# Redesigning a minibinder for a ThuA-like domain-containing protein

The target was a ThuA-like domain-containing protein from Gammaproteobacteria.

Target sequence: MRSNLILTGGINHDFVDTAHAIADVLADAQFRSTVIDDLSEGFELLASTKFDLITLFALRWRMLDDDKYIPDRARWAYEISERDRHTLAKHVANGGGLLGLHTAAICFDTWPEWPELLGAAWVWRQTFHPPPAELLVRVVGDHALTRGLKDFLVVDELYHNLWSSPTSIPLLFADSAEDGSKQQIAFASATSTGRVVYNALGHDRDSVTTEGHARFLQRAANWCTLT

Starting binder sequence: MSTDDVPKEDLIRFVDEAQDALEAAGPKNSAEQFRAAAEAVKEALEEQSPEAREQLTRVKRQGLSPILVLNWLYHEALAAKQ

Predicted structure:
């Protein structure tokens, strides 16, 4: 079994419940997952224990961009330390896999290099999403990760106008109900040593357990951990 | 890489170039907030803040896309107002 560390927590989602659903989905692909909802504890564990995969499924930043977050800042505001940035980056540099889900692209506003490590970014005042809706997720089938996967329906939030790294490879997309535009949902990146997938889906348990989405998650985890 | 060899004027130009790139391509309704962020950072450089110099030197040397630089500067300006 390959080891997976799921780092979770934040606002506006049932993160812990959904993280356990992700763990169950990946268990069917022969991953043993550890779920941690305290990022500082999770990075401490990562510094002392080797994992094959890190799954970041969290919404953690300083929360300074809107007064609506003031009531939640004491509990959920987060600034990733220089040590913890190094620990996460070193995992990928040493050939470890990284799977970023959904709100992972919003994390770590103090770390300007995070989007290049992840392959994607939420761009404040540009990126947005409508309320959850049924999406027809289209699979880009010419990548080793996606070959043989079929398009699928899922109820989720379609992130619009994400930034993607110029070296990342699109894996999933959907057409926007807002304006008909093609919106990229998932991307693969590889360095000479480490493999990274960002997937903008993952709002809740129902999304991650939808058959087509669950299969994509399994394939992404497998691809991220290929040696 | 050391921060000691990058002139302040080059860091100011780097911030100005990122702001220009955003105004050419970025969201129109947020340009004023990004402009304010760029000015706050340049003011910290004029005051010879070692922290601002170190952070900007590191970020400049990473060669990040301009929109990522401004995404980060936006949040740094919010923090400076706290």
């Amino acid at each position: 079994m390959r080891s997976n560390l799921i780092l979770t927590g934040g606002i506006n989602h049932d993160f812990v419940d959904t993280a356990h659903a992700i763990a169950d989905v990946l268990a069917d692909a022969q991953f043993r997952s550890t779920v941690i909802d305290d990022l500082s504890e999770g990075f401490e564990l990562l510094a002392s224990t080797k994992f094959d995969l890190i799954t970041l499924f969290a919404l953690r930043w300083r929360m300074l961009d809107d007064d609506k977050y003031i009531p939640d800042r004491a509990r959920w505001a987060y600034e990733i330390s220089e040590r913890d940035r190094h620990t996460l980056a070193k995992h990928v540099a040493n050939g470890g896999g990284l799977l970023g889900l959904h709100t992972a692209a919003i994390c770590f506003d103090t770390w300007p290099e995070w989007p290049e490590l992840l392959g994607a970014a939420w761009v404040w005042r540009q990126t947005f999403h409508p309320p959850p809706a049924e999406l027809l997720v289209r699979v880009v089938g010419d990548h080793a990760l996606t070959r043989g996967l079929k398009d699928f329906l899922v109820v989720d939030e379609l992130y619009h106008n994400l930034w993607s790294s110029p070296t990342s490879i699109p894996l999933l997309f959907a057409d926007s109900a807002e304006d008909g535009s093609k919106q990229q949902i998932a991307f693969a990146s590889a360095t000479s040593t480490g493999r990274v997938v960002y997937n903008a889906l993952g709002h809740d348990r129902d999304s991650v357990t939808t058959e087509g989405h669950a299969r994509f998650l399994q394939r992404a985890a497998n691809w991220c951990t290929l040696t | 890489m050391s921060t000691d060899d990058v002139p302040k004027e080059d860091l100011i130009r780097f911030v100005d170039e990122a702001q220009d790139a955003l105004e050419a391509a970025g969201p129109k309704n947020s340009a004023e907030q990004f402009r304010a962020a760029a000015e706050a950072v340049k003011e910290a450089l004029e005051e010879q803040s070692p922290e601002a110099r170190e952070q900007l030197t590191r970020v400049k040397r990473q060669g990040l896309s301009p929109i990522l630089v401004l995404n980060w500067l936006y949040h740094e300006a919010l923090a400076a107002k706290q």

All structures were computer models, and every binding outcome was predicted from them rather than measured.

## 1. L64N and L78H

Binder L64, in a loop, lay against target P112, E113 and E116, while L78 in helix 4 touched the target's L64 and D65. The variant looked like a worse binder than the starting design in the prediction. H78 kept the same partners, but N64 only grazed P112 and E116. Lost packing at 64 was a plausible cause, though neither replacement was tested alone.

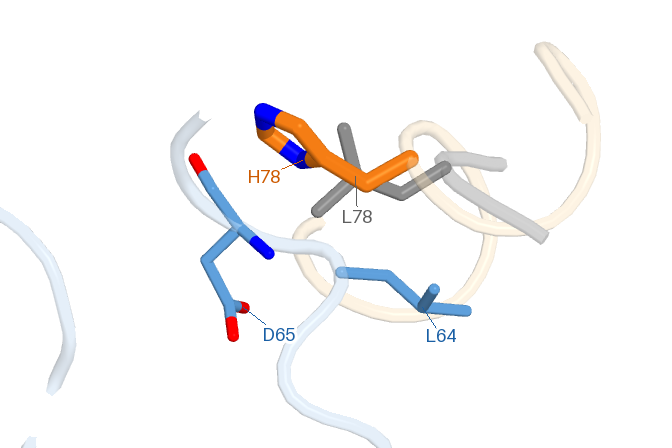
Binder L78H beside target L64 and D65, with the old side chain gray, the new one orange and target residues blue. Only one of the repeated predictions is pictured each time, with dashes for its possible hydrogen bonds; the text counts only contacts that most of the models share.

## 2. L68W, N71L and H75I

In helix 4, L68 touched target P115, E116 and W163, and N71 hydrogen-bonded to the backbone of W122 and W124. H75 made a backbone hydrogen bond to target R62 and rested against D65, D109 and W124. The variant performed far worse than the working design in modelling. It found no reliable placement. Tryptophan's bulk or leucine's inability to form side-chain hydrogen bonds could have contributed.

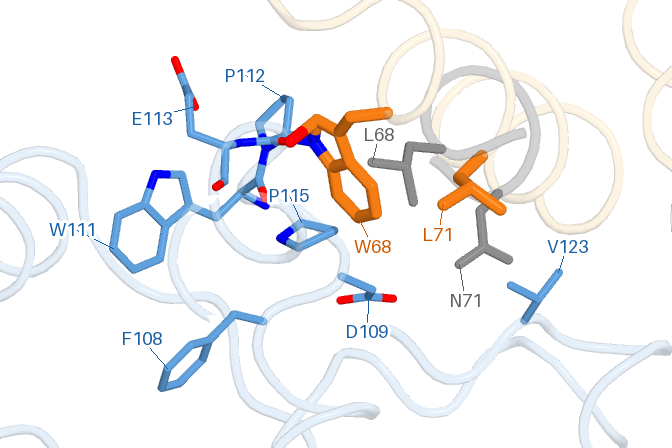
L68W and N71L near target D109, W111, P112, P115 and V123.

## 3. I67E and Y74L

Also in helix 4, I67 contacted target V123 and W163, and Y74 contacted D65 and W124. With both replacements, the complex was predicted to form about as readily. E67 retained only W163, while L74 lay against target W124 and R125. Small losses and gains may have balanced, and the working design stayed.

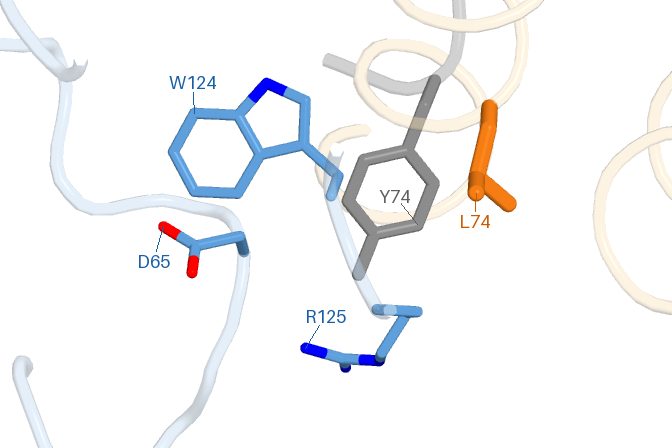
Y74L with target D65, W124 and R125.

## 4. R58T and L68R

R58 in helix 3 formed a salt bridge with target E113, though it sat near the like-charged R85. L68 covered target P115, E116 and W163. Together, the replacements were a large setback for predicted binding. T58 had no lasting contact, and R68 paired with E116 but left W163. The new salt bridge apparently could not offset the lost bridge and hydrophobic packing.

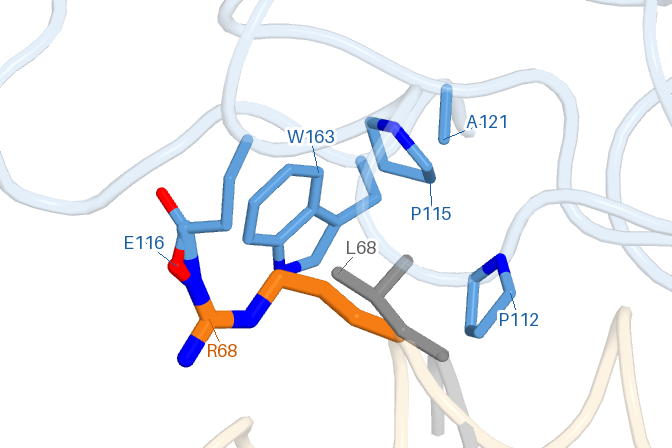
L68R among target P112, P115, E116, A121 and W163.

## 5. H75G

The H75 side chain sat against target D65, D109 and W124, and its backbone bonded to R62. Glycine seemed to help computed binding, and the variant became the working design. The backbone bond survived, and binder N71 now also packed against target V123 and W124. Although glycine usually destabilizes helices, removing the side chain may have let this one settle more comfortably.

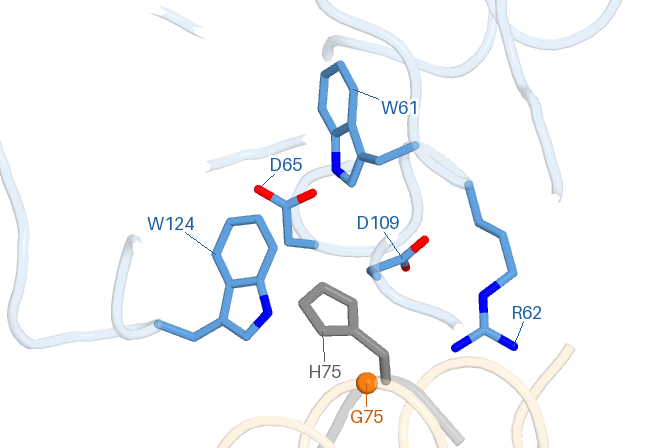
H75G with target W61, R62, D65, D109 and W124.

## 6. V59F

V59 in helix 3 touched target P112. The predicted verdict on phenylalanine was no real difference, and valine stayed. F59 met the same proline, suggesting that a larger hydrophobic group fitted but added little.

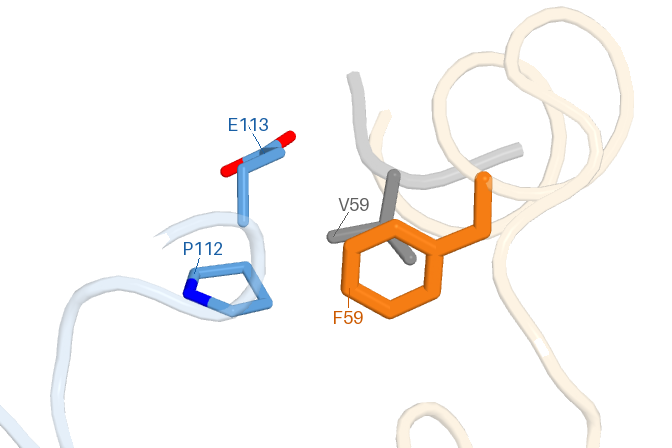
V59F beside target P112 and E113.

## 7. Y74F

Y74 now rested on target W124 and R125. Without its hydroxyl, the variant looked like a worse binder in the model. F74 kept the same partners, so the contacts did not explain the decline.

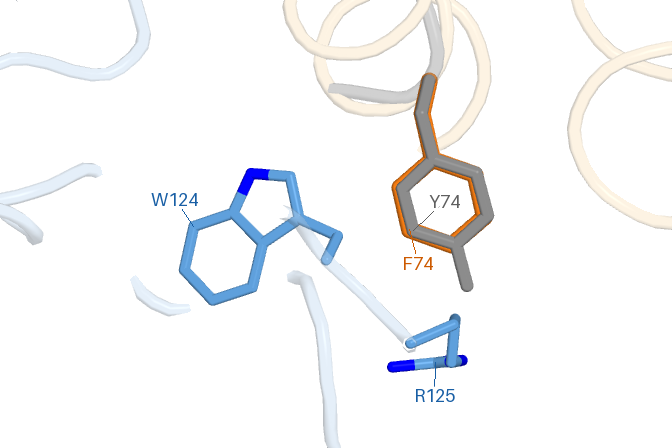
Y74F against target W124 and R125.

## 8. L64S and G75R

Binder L64 covered target P112, E113 and E116, while G75 offered only its backbone bond to R62. The variant's computed performance was far below the working design's. S64 merely brushed E116, and R75 traded the backbone bond for a salt bridge with target D65 and contact with D109 and W124. Lost packing at 64 and crowding at 75 were both possible causes.

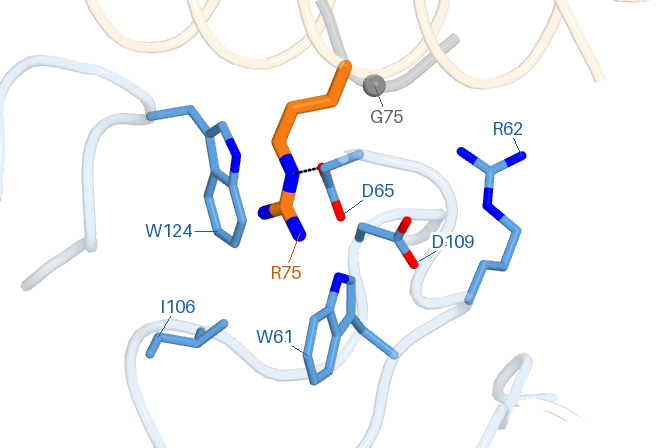
G75R near target R62, D65, D109 and W124.

## 9. L64M and Y74F

This variant combined methionine at binder 64, where leucine met target P112, E113 and E116, with phenylalanine at 74, facing W124 and R125. The complex was expected to form less readily. M64 lost E116, and F74 kept its partners. Since Y74F had already fared worse alone, methionine could not be blamed.

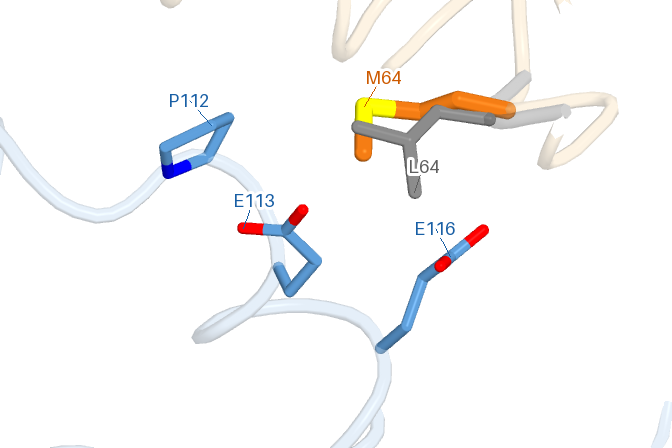
L64M with target P112, E113 and E116.

## 10. F34Y and L78P

F34 in helix 2 lightly touched target V123 and W124, and L78 packed against target L64 and D65. The pair was a severe setback for modelled binding. No dependable bound arrangement emerged. Proline, which cannot donate a backbone hydrogen bond, may have disrupted helix 4, although F34Y could also have contributed.

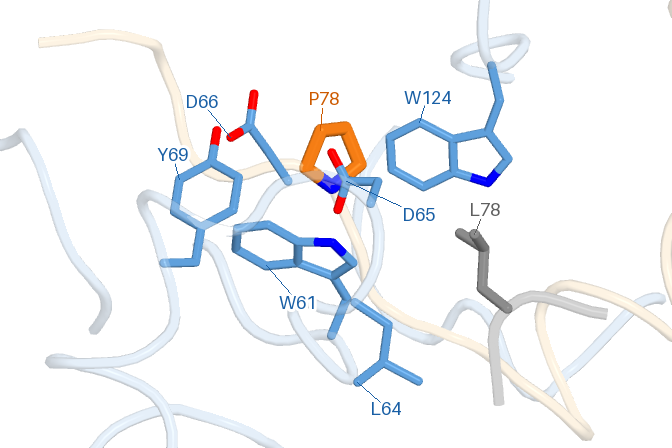
L78P laid onto the earlier design's pose, near target W61, L64, D65 and W124.

## 11. W72N

W72 in helix 4 lay against target P112. Asparagine seemed to hurt predicted binding. N72 still reached the proline, but a small amide was probably a poor substitute for a broad aromatic face against that nonpolar ring.

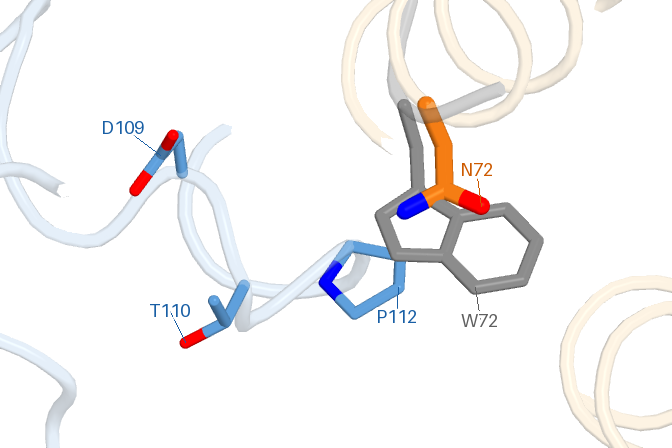
W72N with target D109, T110 and P112.

## 12. L68M and N71Q

L68 touched target P115, E116 and W163, while N71 bonded to the W122 and W124 backbone and packed on V123 and W124. The computed call on these replacements was worse. Q71 preserved those interactions and M68 exchanged E116 for A121, but binder I67 lost V123 and W163. The longer side chains may have nudged the helix out of its close fit.

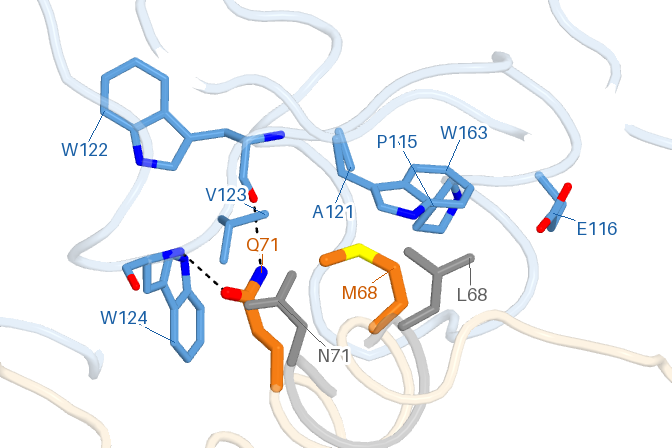
L68M and N71Q near target P115, A121, W122, W124 and W163.

## 13. R58I and L64V

R58 paired with target E113, and binder L64 spanned P112, E113 and E116. The variant looked like a far weaker binder in the prediction. I58 made no stable contact, and V64 reached only E113. The lost charge pair, valine's shorter reach or both could have been responsible.

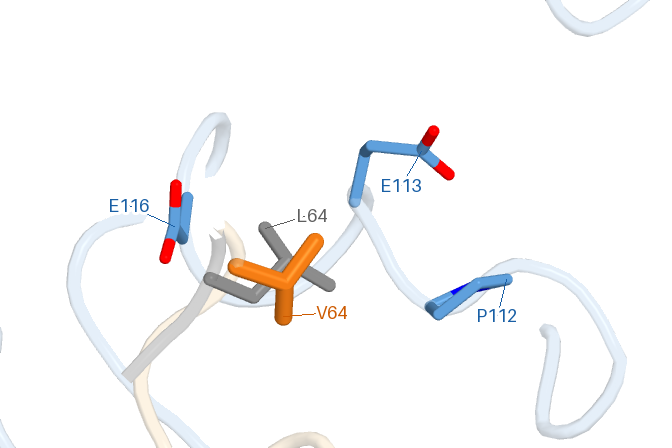
L64V with target P112, E113 and E116.

## 14. S65D

S65, in the loop before helix 4, touched target W163. In modelling, the aspartate variant performed worse than the working design. Binder D65 kept that contact and added a hydrogen bond to W163. Partly burying a negative charge may have cost more than the bond returned.

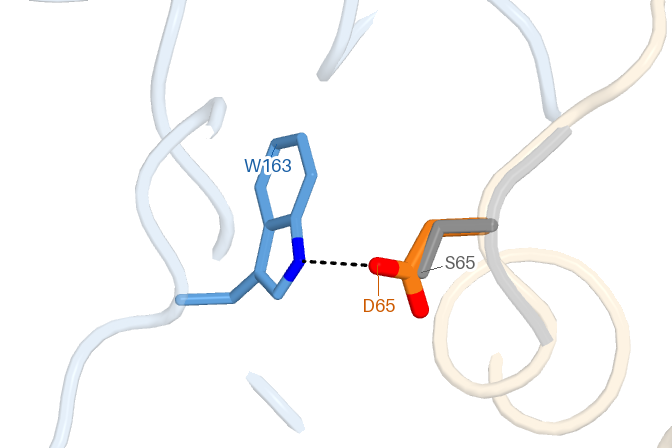
S65D beside target W163.

## 15. Q19M and Q33M

Q19 in helix 1 had no persistent target contact, and Q33 in helix 2 touched target R125. With both methionines, the complex was predicted to form more readily, and this became the working design. M19 remained out of contact, while M33 packed against W124 as well as R125. Added nonpolar contact may have helped, but neither replacement was isolated. The gain came despite binder R58 losing its salt bridge.

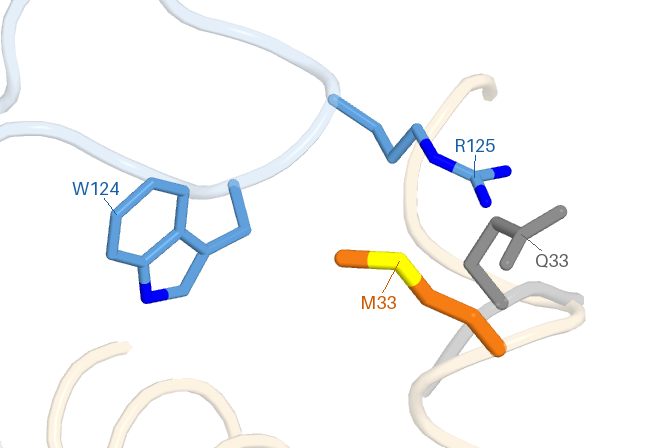
Q33M against target W124 and R125.

## 16. A31E, K60F and S65A

Neither A31 in helix 2 nor K60 in helix 3 consistently touched the target, and S65 only skimmed target E116 and W163. The replacements together improved predicted binding and were carried forward. None of the new side chains made lasting contact, but the binder shifted. M33 left target W124 and R125, M19 packed against R125, D20 formed a salt bridge with it, and M1 reached P112. The benefit was probably indirect, arising from this repositioning.

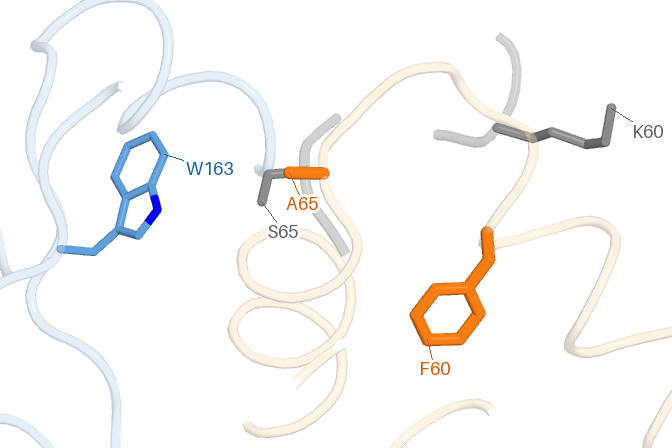
S65A and K60F with target W163.

## 17. E23Y

E23 in helix 1 formed a salt bridge with target R125. Tyrosine seemed not to matter for computed binding, and glutamate stayed. Y23 only brushed R125 and Q126, while binder M19 gained contact with W124. The bridge appeared dispensable, perhaps because binder D20 also paired with R125.

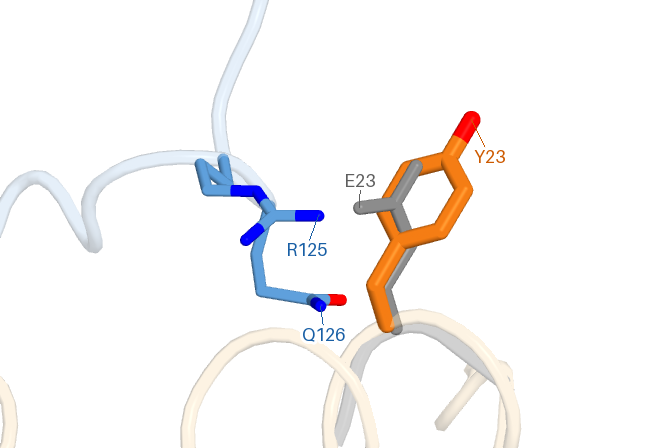
E23Y near target R125 and Q126.

## 18. E23N

The same glutamate, paired with target R125, was replaced by asparagine. The predicted call was no appreciable difference, so the working design stood. N23 hydrogen-bonded to target Q126, and binder M19 again reached W124. Like the tyrosine result, this suggested a tolerant position.

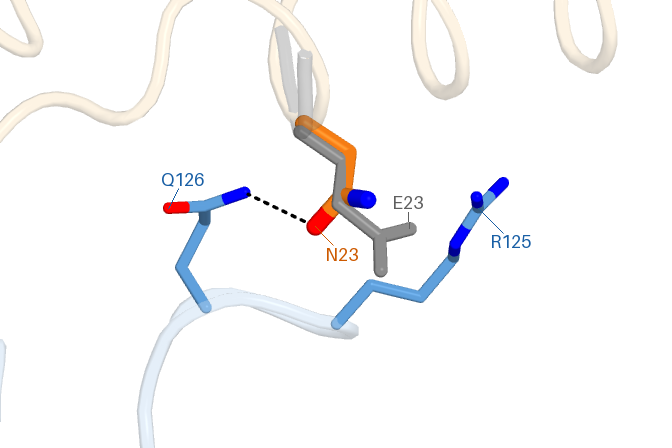
E23N near target R125 and Q126.

## The resulting design

The best design came from variant 16 and carried Q19M, A31E, Q33M, K60F, S65A and H75G. It was predicted to bind far better than the start, with a confidently modelled interface.

Final binder sequence: MSTDDVPKEDLIRFVDEAMDALEAAGPKNSEEMFRAAAEAVKEALEEQSPEAREQLTRVFRQGLAPILVLNWLYGEALAAKQ

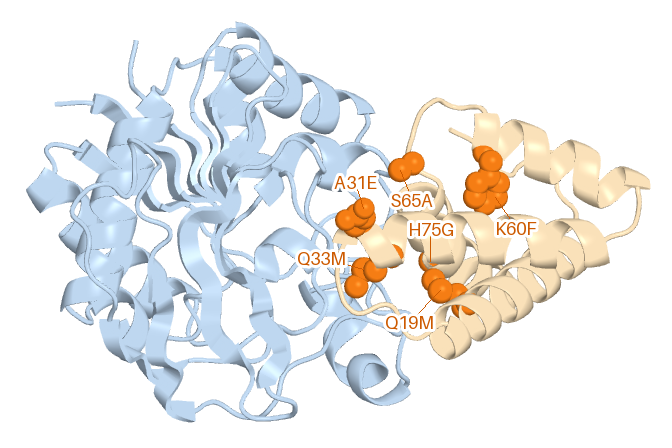
The final complex, with the target pale blue, the binder pale orange and side chains differing from the start as orange spheres.

## What this target wants

The predictions favored an interface centered on helix 4 and its preceding loop. Binder L64 and W72 covered target P112, while I67 and L68 met W163. N71 hydrogen-bonded to the target's W122 and W124 backbone. Tyrosine was preferred to phenylalanine at 74, and glycine to histidine at 75, where the backbone bonded to target R62. Nearby, binder E76 paired with R62, and L78 packed on target L64 and D65.

Helices 1 and 2 extended the modelled interface. Binder M19 and D20 engaged target R125, S30 hydrogen-bonded to S164 and the L162 backbone, and M33 lay against N161 and W163. Positions 23 and 59 tolerated the replacements tried.

The predictions argued against asparagine at 72 and aspartate at 65. Every variant altering binder L64, L68 or N71 also fared worse, as did those with proline at 78 or large residues at 75, although all carried other replacements. Overall, the models favored close nonpolar packing and hydrogen bonds involving the backbone, and a new salt bridge did not guarantee better predicted binding.